Editing a nanobody against a bacterial FeoA-like protein

The starting design is a nanobody modelled against a ferrous iron transporter FeoA-like domain-containing protein from bacteria. Its three binding loops, CDR1 to CDR3, sit over the target's N-terminal stretch and a neighbouring helix. All structures and effects described here are predictions from a model, and none has been tested in the laboratory.

Target sequence: MPLAMVACGETRTIQSFNGDENLKQHLLDIGLVPGEKVEVIGENSSGLILKIKGVRLALNRGLAQRITVY

Starting nanobody: QVQLVESGGALVQPGGSLRLSCAASGFTSSIYLYRWYRQAPGKEREWVAGIMKSGNYTSYEDSVKGRFTISRDDARNTVYLQMNSLKPEDTAVYYCAANDSSGSGGGRSYEYWGQGTQVTVSS

Predicted starting complex, target first:
Amino acid sequence: MPLAMVACGETRTIQSFNGDENLKQHLLDIGLVPGEKVEVIGENSSGLILKIKGVRLALNRGLAQRITVY
Amino acid sequence: QVQLVESGGALVQPGGSLRLSCAASGFTSSIYLYRWYRQAPGKEREWVAGIMKSGNYTSYEDSVKGRFTISRDDARNTVYLQMNSLKPEDTAVYYCAANDSSGSGGGRSYEYWGQGTQVTVSS
């Protein structure tokens, strides 16, 4: 399931990315690492608000679509 | 309270088509996400497709891409799953789920489920 389809209040585990190497490195640098748990805590017209290791992160919907979760 | 009722499940031959409906009633204005799930006998429930209310953003599980289409009719508060080129592997109870943003104080949402509709693909 893409992260973009995860509901608010759900916690999922990052499986993989779909995109080029620059995008993958950027996602890794901000803490979106395969095997890491991510909680979706908000949604708006721009994208998702995530919580990873206690830190809040805004992620646009296009990027969230490229992240596959369990 | 929000209620979801699925319909349209039937017995069909391989290669056939069905359209599932998920009719929502109650306070539906704060629902932001609809998802279809399915559960085959002896298997865990799996995500099939989803649609965001804003922007009609859709996504599909890989095994149904190009065969299934999710859509919305806001005037009827109904979500559809058009299933084409059906295979025996698609045999399952199909569930509609909806998520409501009304739990805003804690970052949680309510999740509503229908009772499911049976789809059987067999010769």

Numbering runs sequentially along each chain, without an antibody scheme. The binder's Leu33, Trp47, Met52, Tyr57 and Ser59 gather around target Met5. Binder Arg35 hydrogen-bonds to that methionine's backbone and forms a salt bridge with target Glu10, while binder Tyr32 and Ser109 hydrogen-bond to the backbone of target Cys8.

What happens when p.Tyr57Ala removes an aromatic ring from the binder's CDR2? The edit is predicted to be tolerated, and the starting design remains the reference, the best design so far on which each trial builds. The tyrosine rests against target Met5, Arg61 and Gln65, with hydrogen bonds to Gln65 and the Arg61 backbone. Alanine hardly reaches them, which suggests that these contacts add little net benefit in this design.

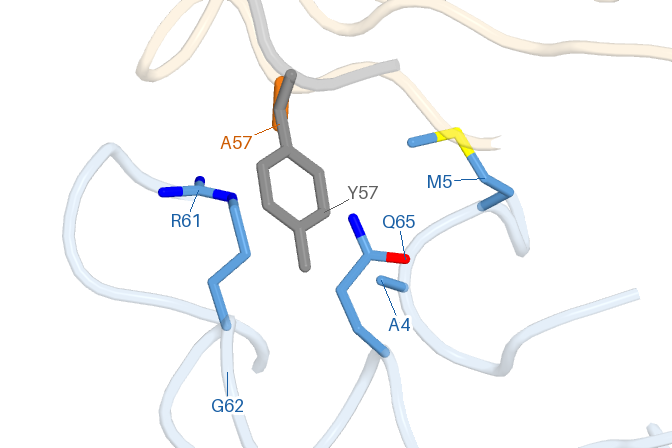
The p.Tyr57Ala edit near target Met5, Arg61 and Gln65, with the old side chain gray, the new one orange and target residues blue. These views use one predicted model apiece and draw its polar contacts as dashes; the discussion ignores those that don't recur across predictions.

How does the binder fare with p.Arg35Trp/p.Ser59Ile, in CDR1 and CDR2? Computed binding goes down sharply. The variant cannot be placed reliably on the target, so its contacts are unknown. Tryptophan cannot replace arginine's salt bridge to target Glu10, and isoleucine may crowd target Met5, but this trial does not separate the two effects.

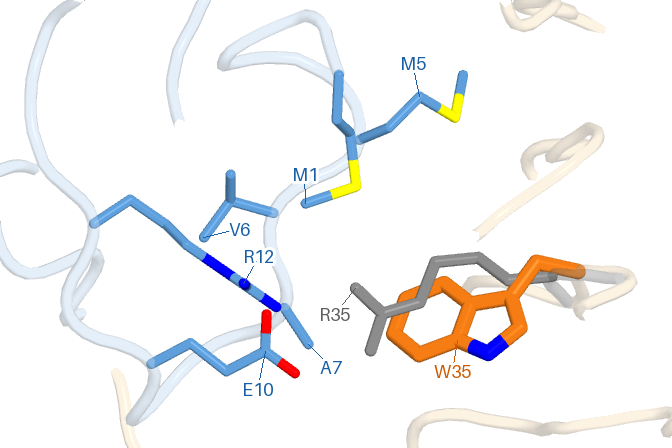
The p.Arg35Trp edit laid onto the earlier pose, near target Met5, Glu10 and Arg12.

What does an acid in CDR1 do, as in p.Tyr32Glu? Predicted affinity is lower, and the binding geometry becomes uncertain. The tyrosine lies against target Cys8 and Glu43 and bonds to the Cys8 backbone. Glutamate gives up the ring and would plausibly be repelled by Glu43.

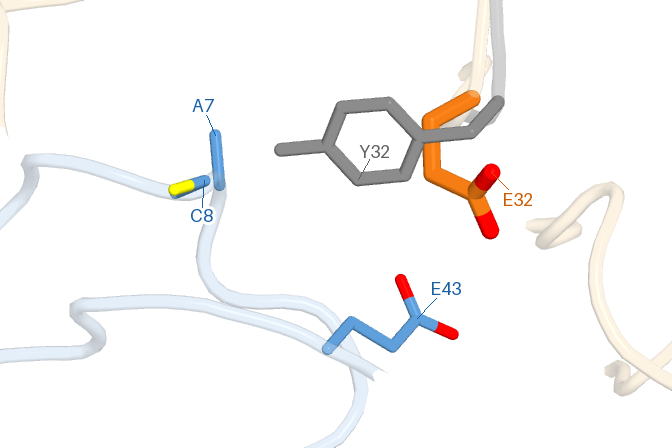
The p.Tyr32Glu edit beside target Ala7, Cys8 and Glu43.

What follows when p.Gly50Met adds a flexible, hydrophobic side chain to CDR2? The variant comes out far behind in the prediction, with no dependable placement. Glycine only grazes target Met5, but the space beside it may be room that the target's methionine needs.

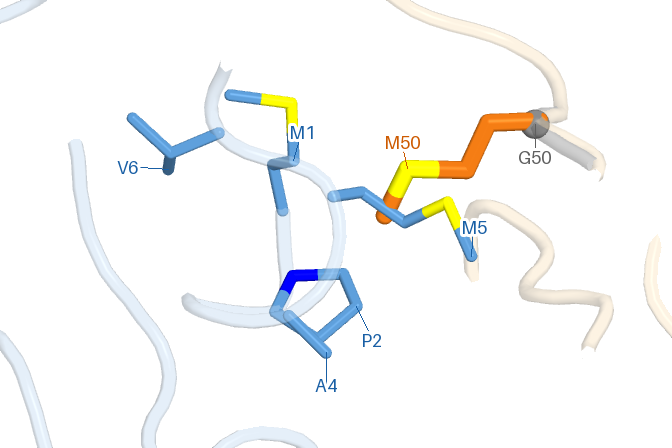
The p.Gly50Met edit overlaid on the earlier pose, with target Met1, Pro2 and Met5.

How does a flat ring at the same position, p.Gly50Trp, compare with the reference? It is predicted to be severely damaging. The model again settles on no trustworthy arrangement, as might be expected if the large indole competes with target Met5 for space.

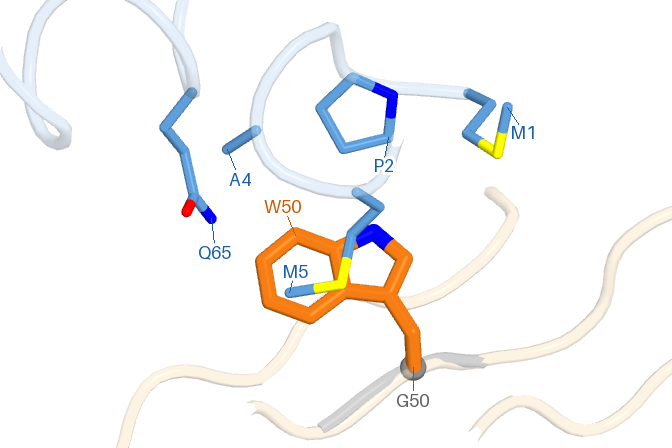
The p.Gly50Trp edit superimposed on the earlier pose, near target Pro2, Met5 and Gln65.

In CDR3, what comes of exchanging one polar residue for another with p.Ser109Asn? Computed binding goes down. Serine hydrogen-bonds to the backbone of target Cys8, and the longer amide may not reproduce that geometry. With the variant's placement uncertain, this explanation is tentative.

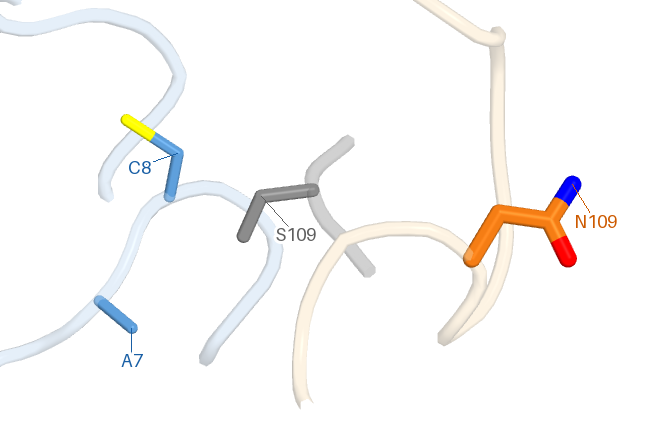
The p.Ser109Asn edit set onto the earlier pose, beside target Ala7 and Cys8.

What is the effect of p.Gly107Ser, nearby in the same loop? Predicted affinity is about the same, so the reference stands. Both residues merely brush target Cys8, Gly9 and Ile41, and only a faint contact with Val40 disappears. The position appears to lie at the edge of the interface.

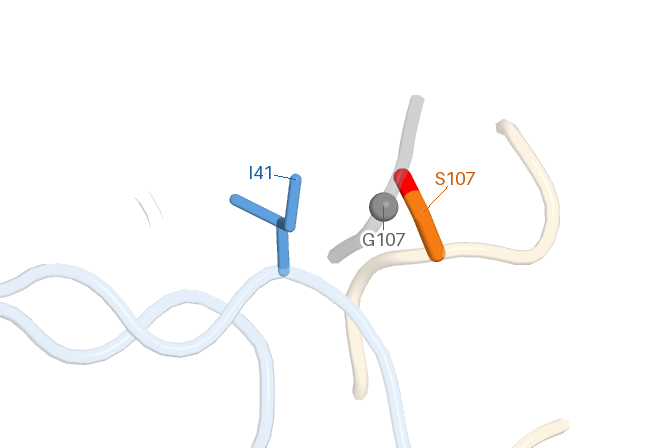
The p.Gly107Ser edit next to target Ile41.

Back in CDR2, how does the branched side chain of p.Gly50Leu fare? Computed binding goes down steeply. No reliable complex emerges, and although leucine is chemically a natural partner for target Met5, it probably lacks room where glycine sits.

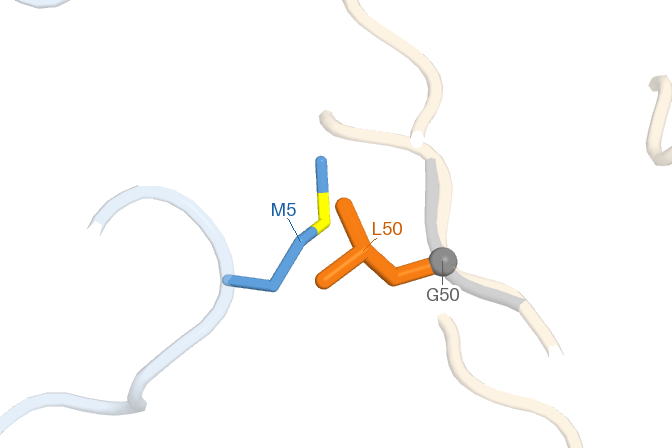
The p.Gly50Leu edit laid onto the earlier pose beside target Met5.

What does p.Ser59Val do on its own in CDR2? It comes out behind in the prediction. Valine keeps serine's contact with target Met5 and adds Pro2, but binder Ser109 loses its hydrogen bond to target Cys8. Extra bulk here may disturb the fit across the interface.

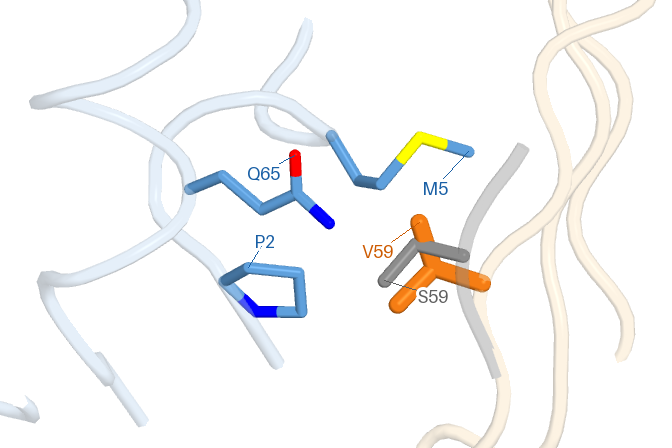
The p.Ser59Val edit among target Pro2, Met5 and Gln65.

And if p.Ser59Gly removes that side chain? Predicted affinity is much higher, and this variant becomes the reference. Glycine scarcely contacts target Pro2 and Met5. Elsewhere, binder Met52 gains contact with target Arg61, while binder Tyr57 loses its hydrogen bond to target Gln65. Taken with the valine result, this suggests that less bulk or more backbone freedom lets CDR2 settle more comfortably.

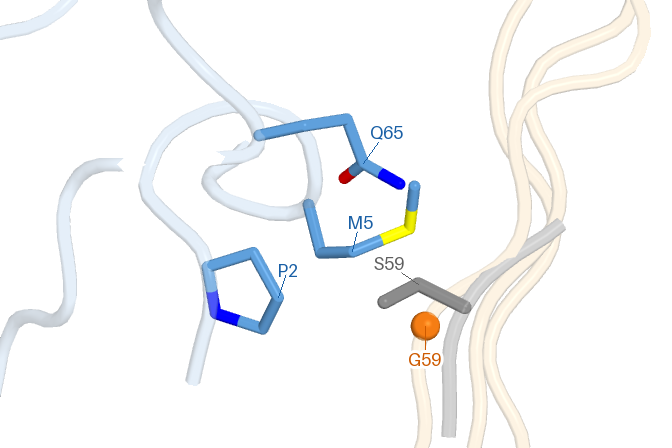
The p.Ser59Gly edit with target Pro2, Met5 and Gln65.

With Gly59 carried forward, what does p.Tyr57Leu change? Computed binding holds roughly level, and the edit is not kept. In the reference, tyrosine lies along target Arg61, Gly62 and Gln65, whereas leucine meets Met5, Arg61 and Gln65. An aliphatic surface apparently serves about as well as this ring.

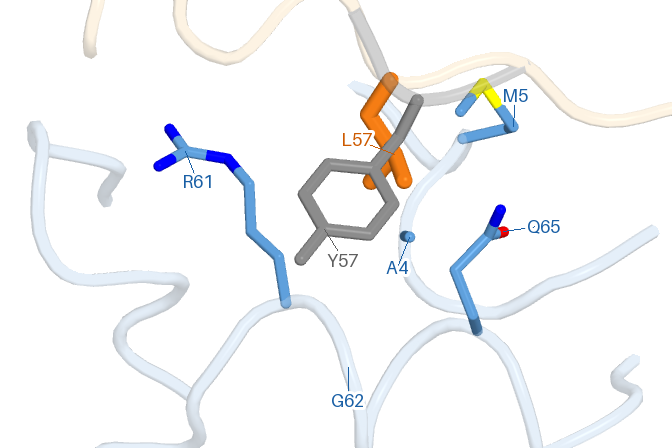
The p.Tyr57Leu edit facing target Met5, Arg61, Gly62 and Gln65.

What happens with a smaller ring in CDR1, from p.Tyr32His? The edit is predicted to be strongly damaging. Histidine still touches target Cys8 but lacks tyrosine's hydrogen bond to its backbone and the contact with target Glu43. Together with the glutamate trial, this points to the value of tyrosine's reach and hydroxyl group.

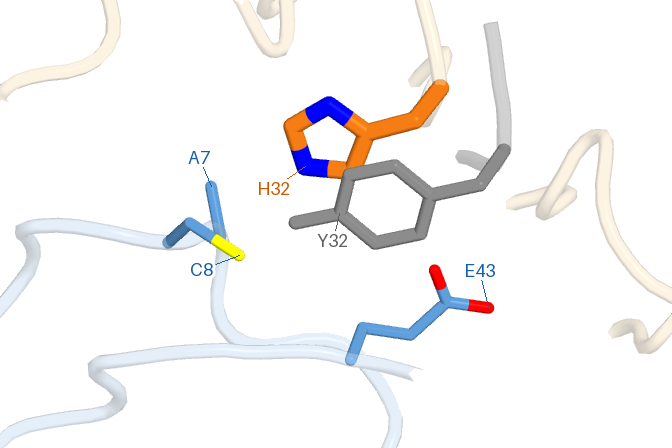
The p.Tyr32His edit near target Ala7, Cys8 and Glu43.

How does p.Tyr57Glu, a negative charge in CDR2, affect the design? Predicted affinity is far lower. Glutamate makes no salt bridge with target Arg61 and retains only the Gln65 contact. The binder shifts, and its Tyr32 leaves target Cys8 and Glu43 for Asn44, Ser45 and Arg61. Since alanine and leucine are tolerated here, the charge is a likelier cause than the missing ring.

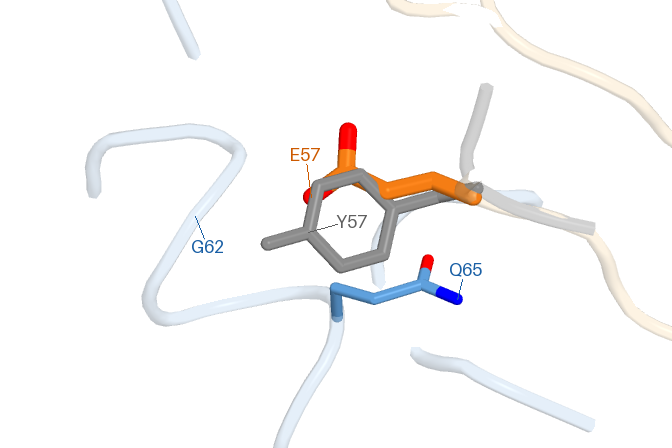
The p.Tyr57Glu edit near target Gly62 and Gln65, with the old binder laid onto the new pose.

What results from p.Tyr57Trp/p.Ser109Phe, which enlarges side chains in CDR2 and CDR3? Computed binding goes up, and both edits join Gly59 in the reference. Tryptophan covers target Arg61, Gly62 and Gln65, as tyrosine does. Phenylalanine gives up serine's hydrogen bond to target Cys8 but stays against that residue and extends to Gly9 and Ile41. Broader packing may repay the lost bond in a way that asparagine cannot, though neither edit can be credited alone.

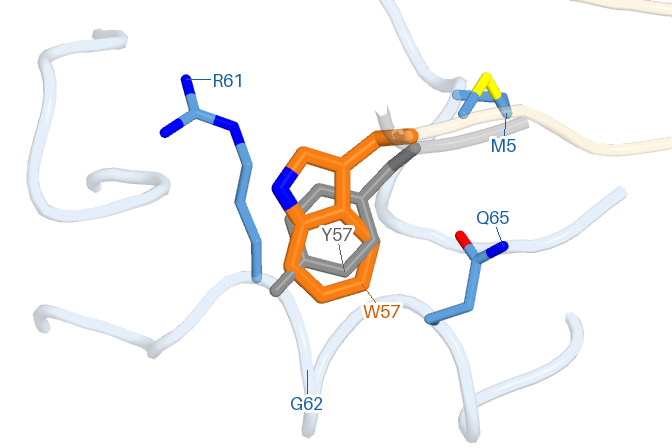
The p.Tyr57Trp edit alongside target Met5, Arg61, Gly62 and Gln65.

What does a charge reversal in CDR3, p.Glu111Arg, bring? The variant comes out behind the reference in the prediction. The original glutamate sits near the like charge of target Glu10, and arginine turns that pairing into a salt bridge. This looks favorable, so the contacts do not explain the result.

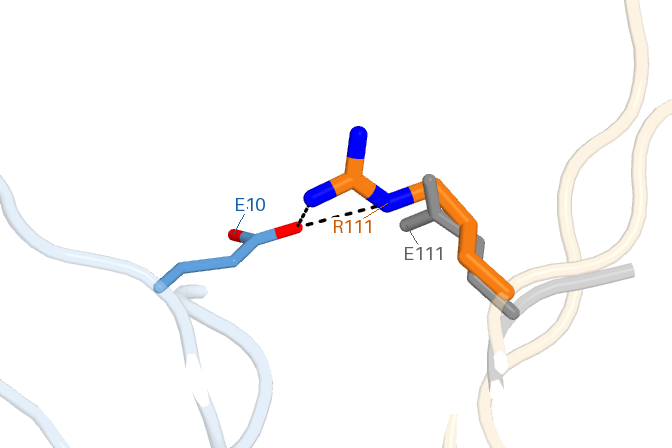
The p.Glu111Arg edit opposite target Glu10.

How does a small polar side chain fare in CDR2 with p.Gly50Ser? Predicted affinity is much lower, and the complex is no longer modelled with confidence. Even serine may be too large beside target Met5, or the binder may need a backbone shape that glycine adopts most easily.

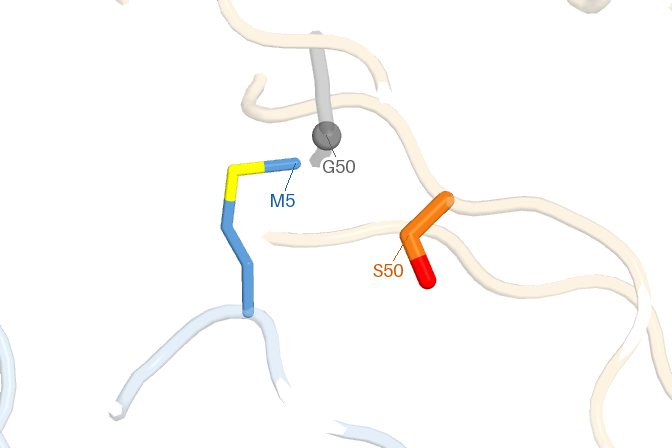
The p.Gly50Ser edit next to target Met5.

What about p.Gly50Ile, which branches close to the backbone? It too is predicted to be highly damaging. Glycine's light touch on target Met5 gives way to an uncertain placement, consistent with either crowding or backbone strain.

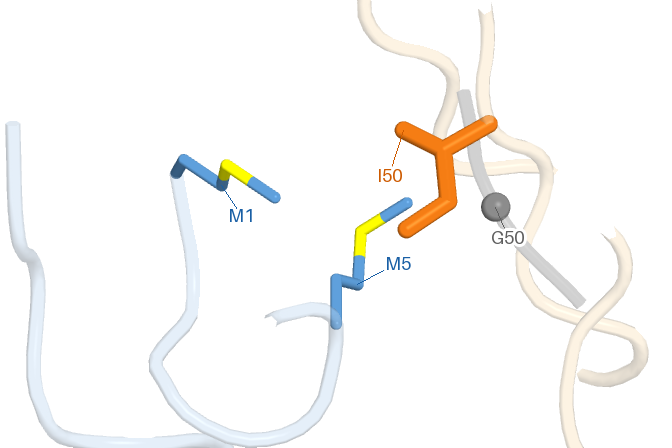
The p.Gly50Ile edit near target Met1 and Met5.

What happens when p.Met52Tyr puts a phenol ring into CDR2? The edit is predicted to be advantageous and enters the reference. Tyrosine preserves methionine's contacts with target Glu43 and Arg61, reaches Ala4 and Met5, and hydrogen-bonds to Arg61 and the Ala4 backbone. A ring with a polar tip seems well suited to this partly hydrophobic, partly polar patch.

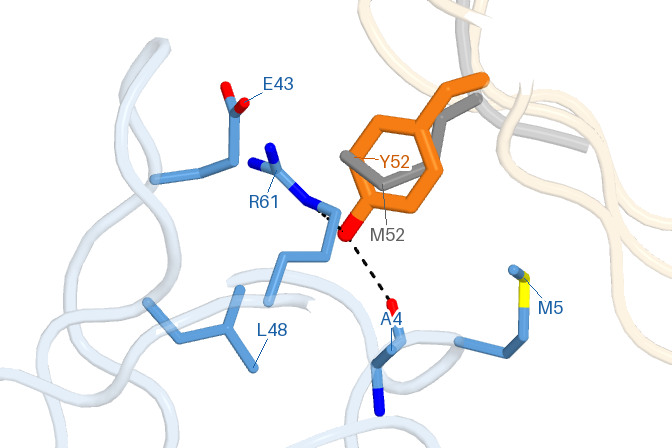
The p.Met52Tyr edit among target Ala4, Met5, Glu43, Leu48 and Arg61.

The best design overall carries p.Met52Tyr/p.Tyr57Trp/p.Ser59Gly/p.Ser109Phe. It comes out far ahead of the start in the prediction, with a confidently modelled interface that also includes a hydrogen bond from the backbone of binder Thr58 to target Gln65.

Final nanobody: QVQLVESGGALVQPGGSLRLSCAASGFTSSIYLYRWYRQAPGKEREWVAGIYKSGNWTGYEDSVKGRFTISRDDARNTVYLQMNSLKPEDTAVYYCAANDSSGSGGGRFYEYWGQGTQVTVSS

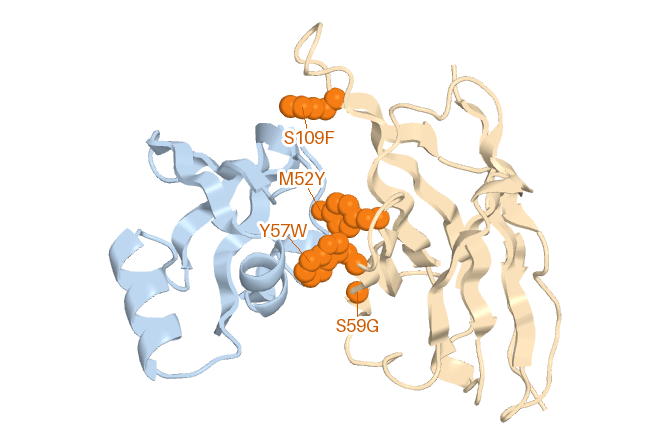
The final complex, with the target pale blue, the binder pale orange and side chains that differ from the start as orange spheres.

Against this target, the predictions favor a binder that surrounds target Met5 without crowding it. Binder Leu33, Trp47 and Tyr52 supply the packing, with glycine preferred at positions 50 and 59. Tyrosine suits binder positions 32 and 52, where it both packs and bonds to the target backbone. Binder Arg35 supplies the salt bridge to target Glu10, although its contribution is never isolated. Trp57 and Phe109 are favored as a pair, covering the target's Arg61 to Gln65 helix and its Cys8, Gly9 and Ile41 patch, respectively.

The predictions argue against replacing binder Gly50 or Tyr32, adding bulk at position 59, or placing glutamate at 57, asparagine at 109 or arginine at 111. They favor aromatic contacts around an uncrowded centre over charges that merely look complementary.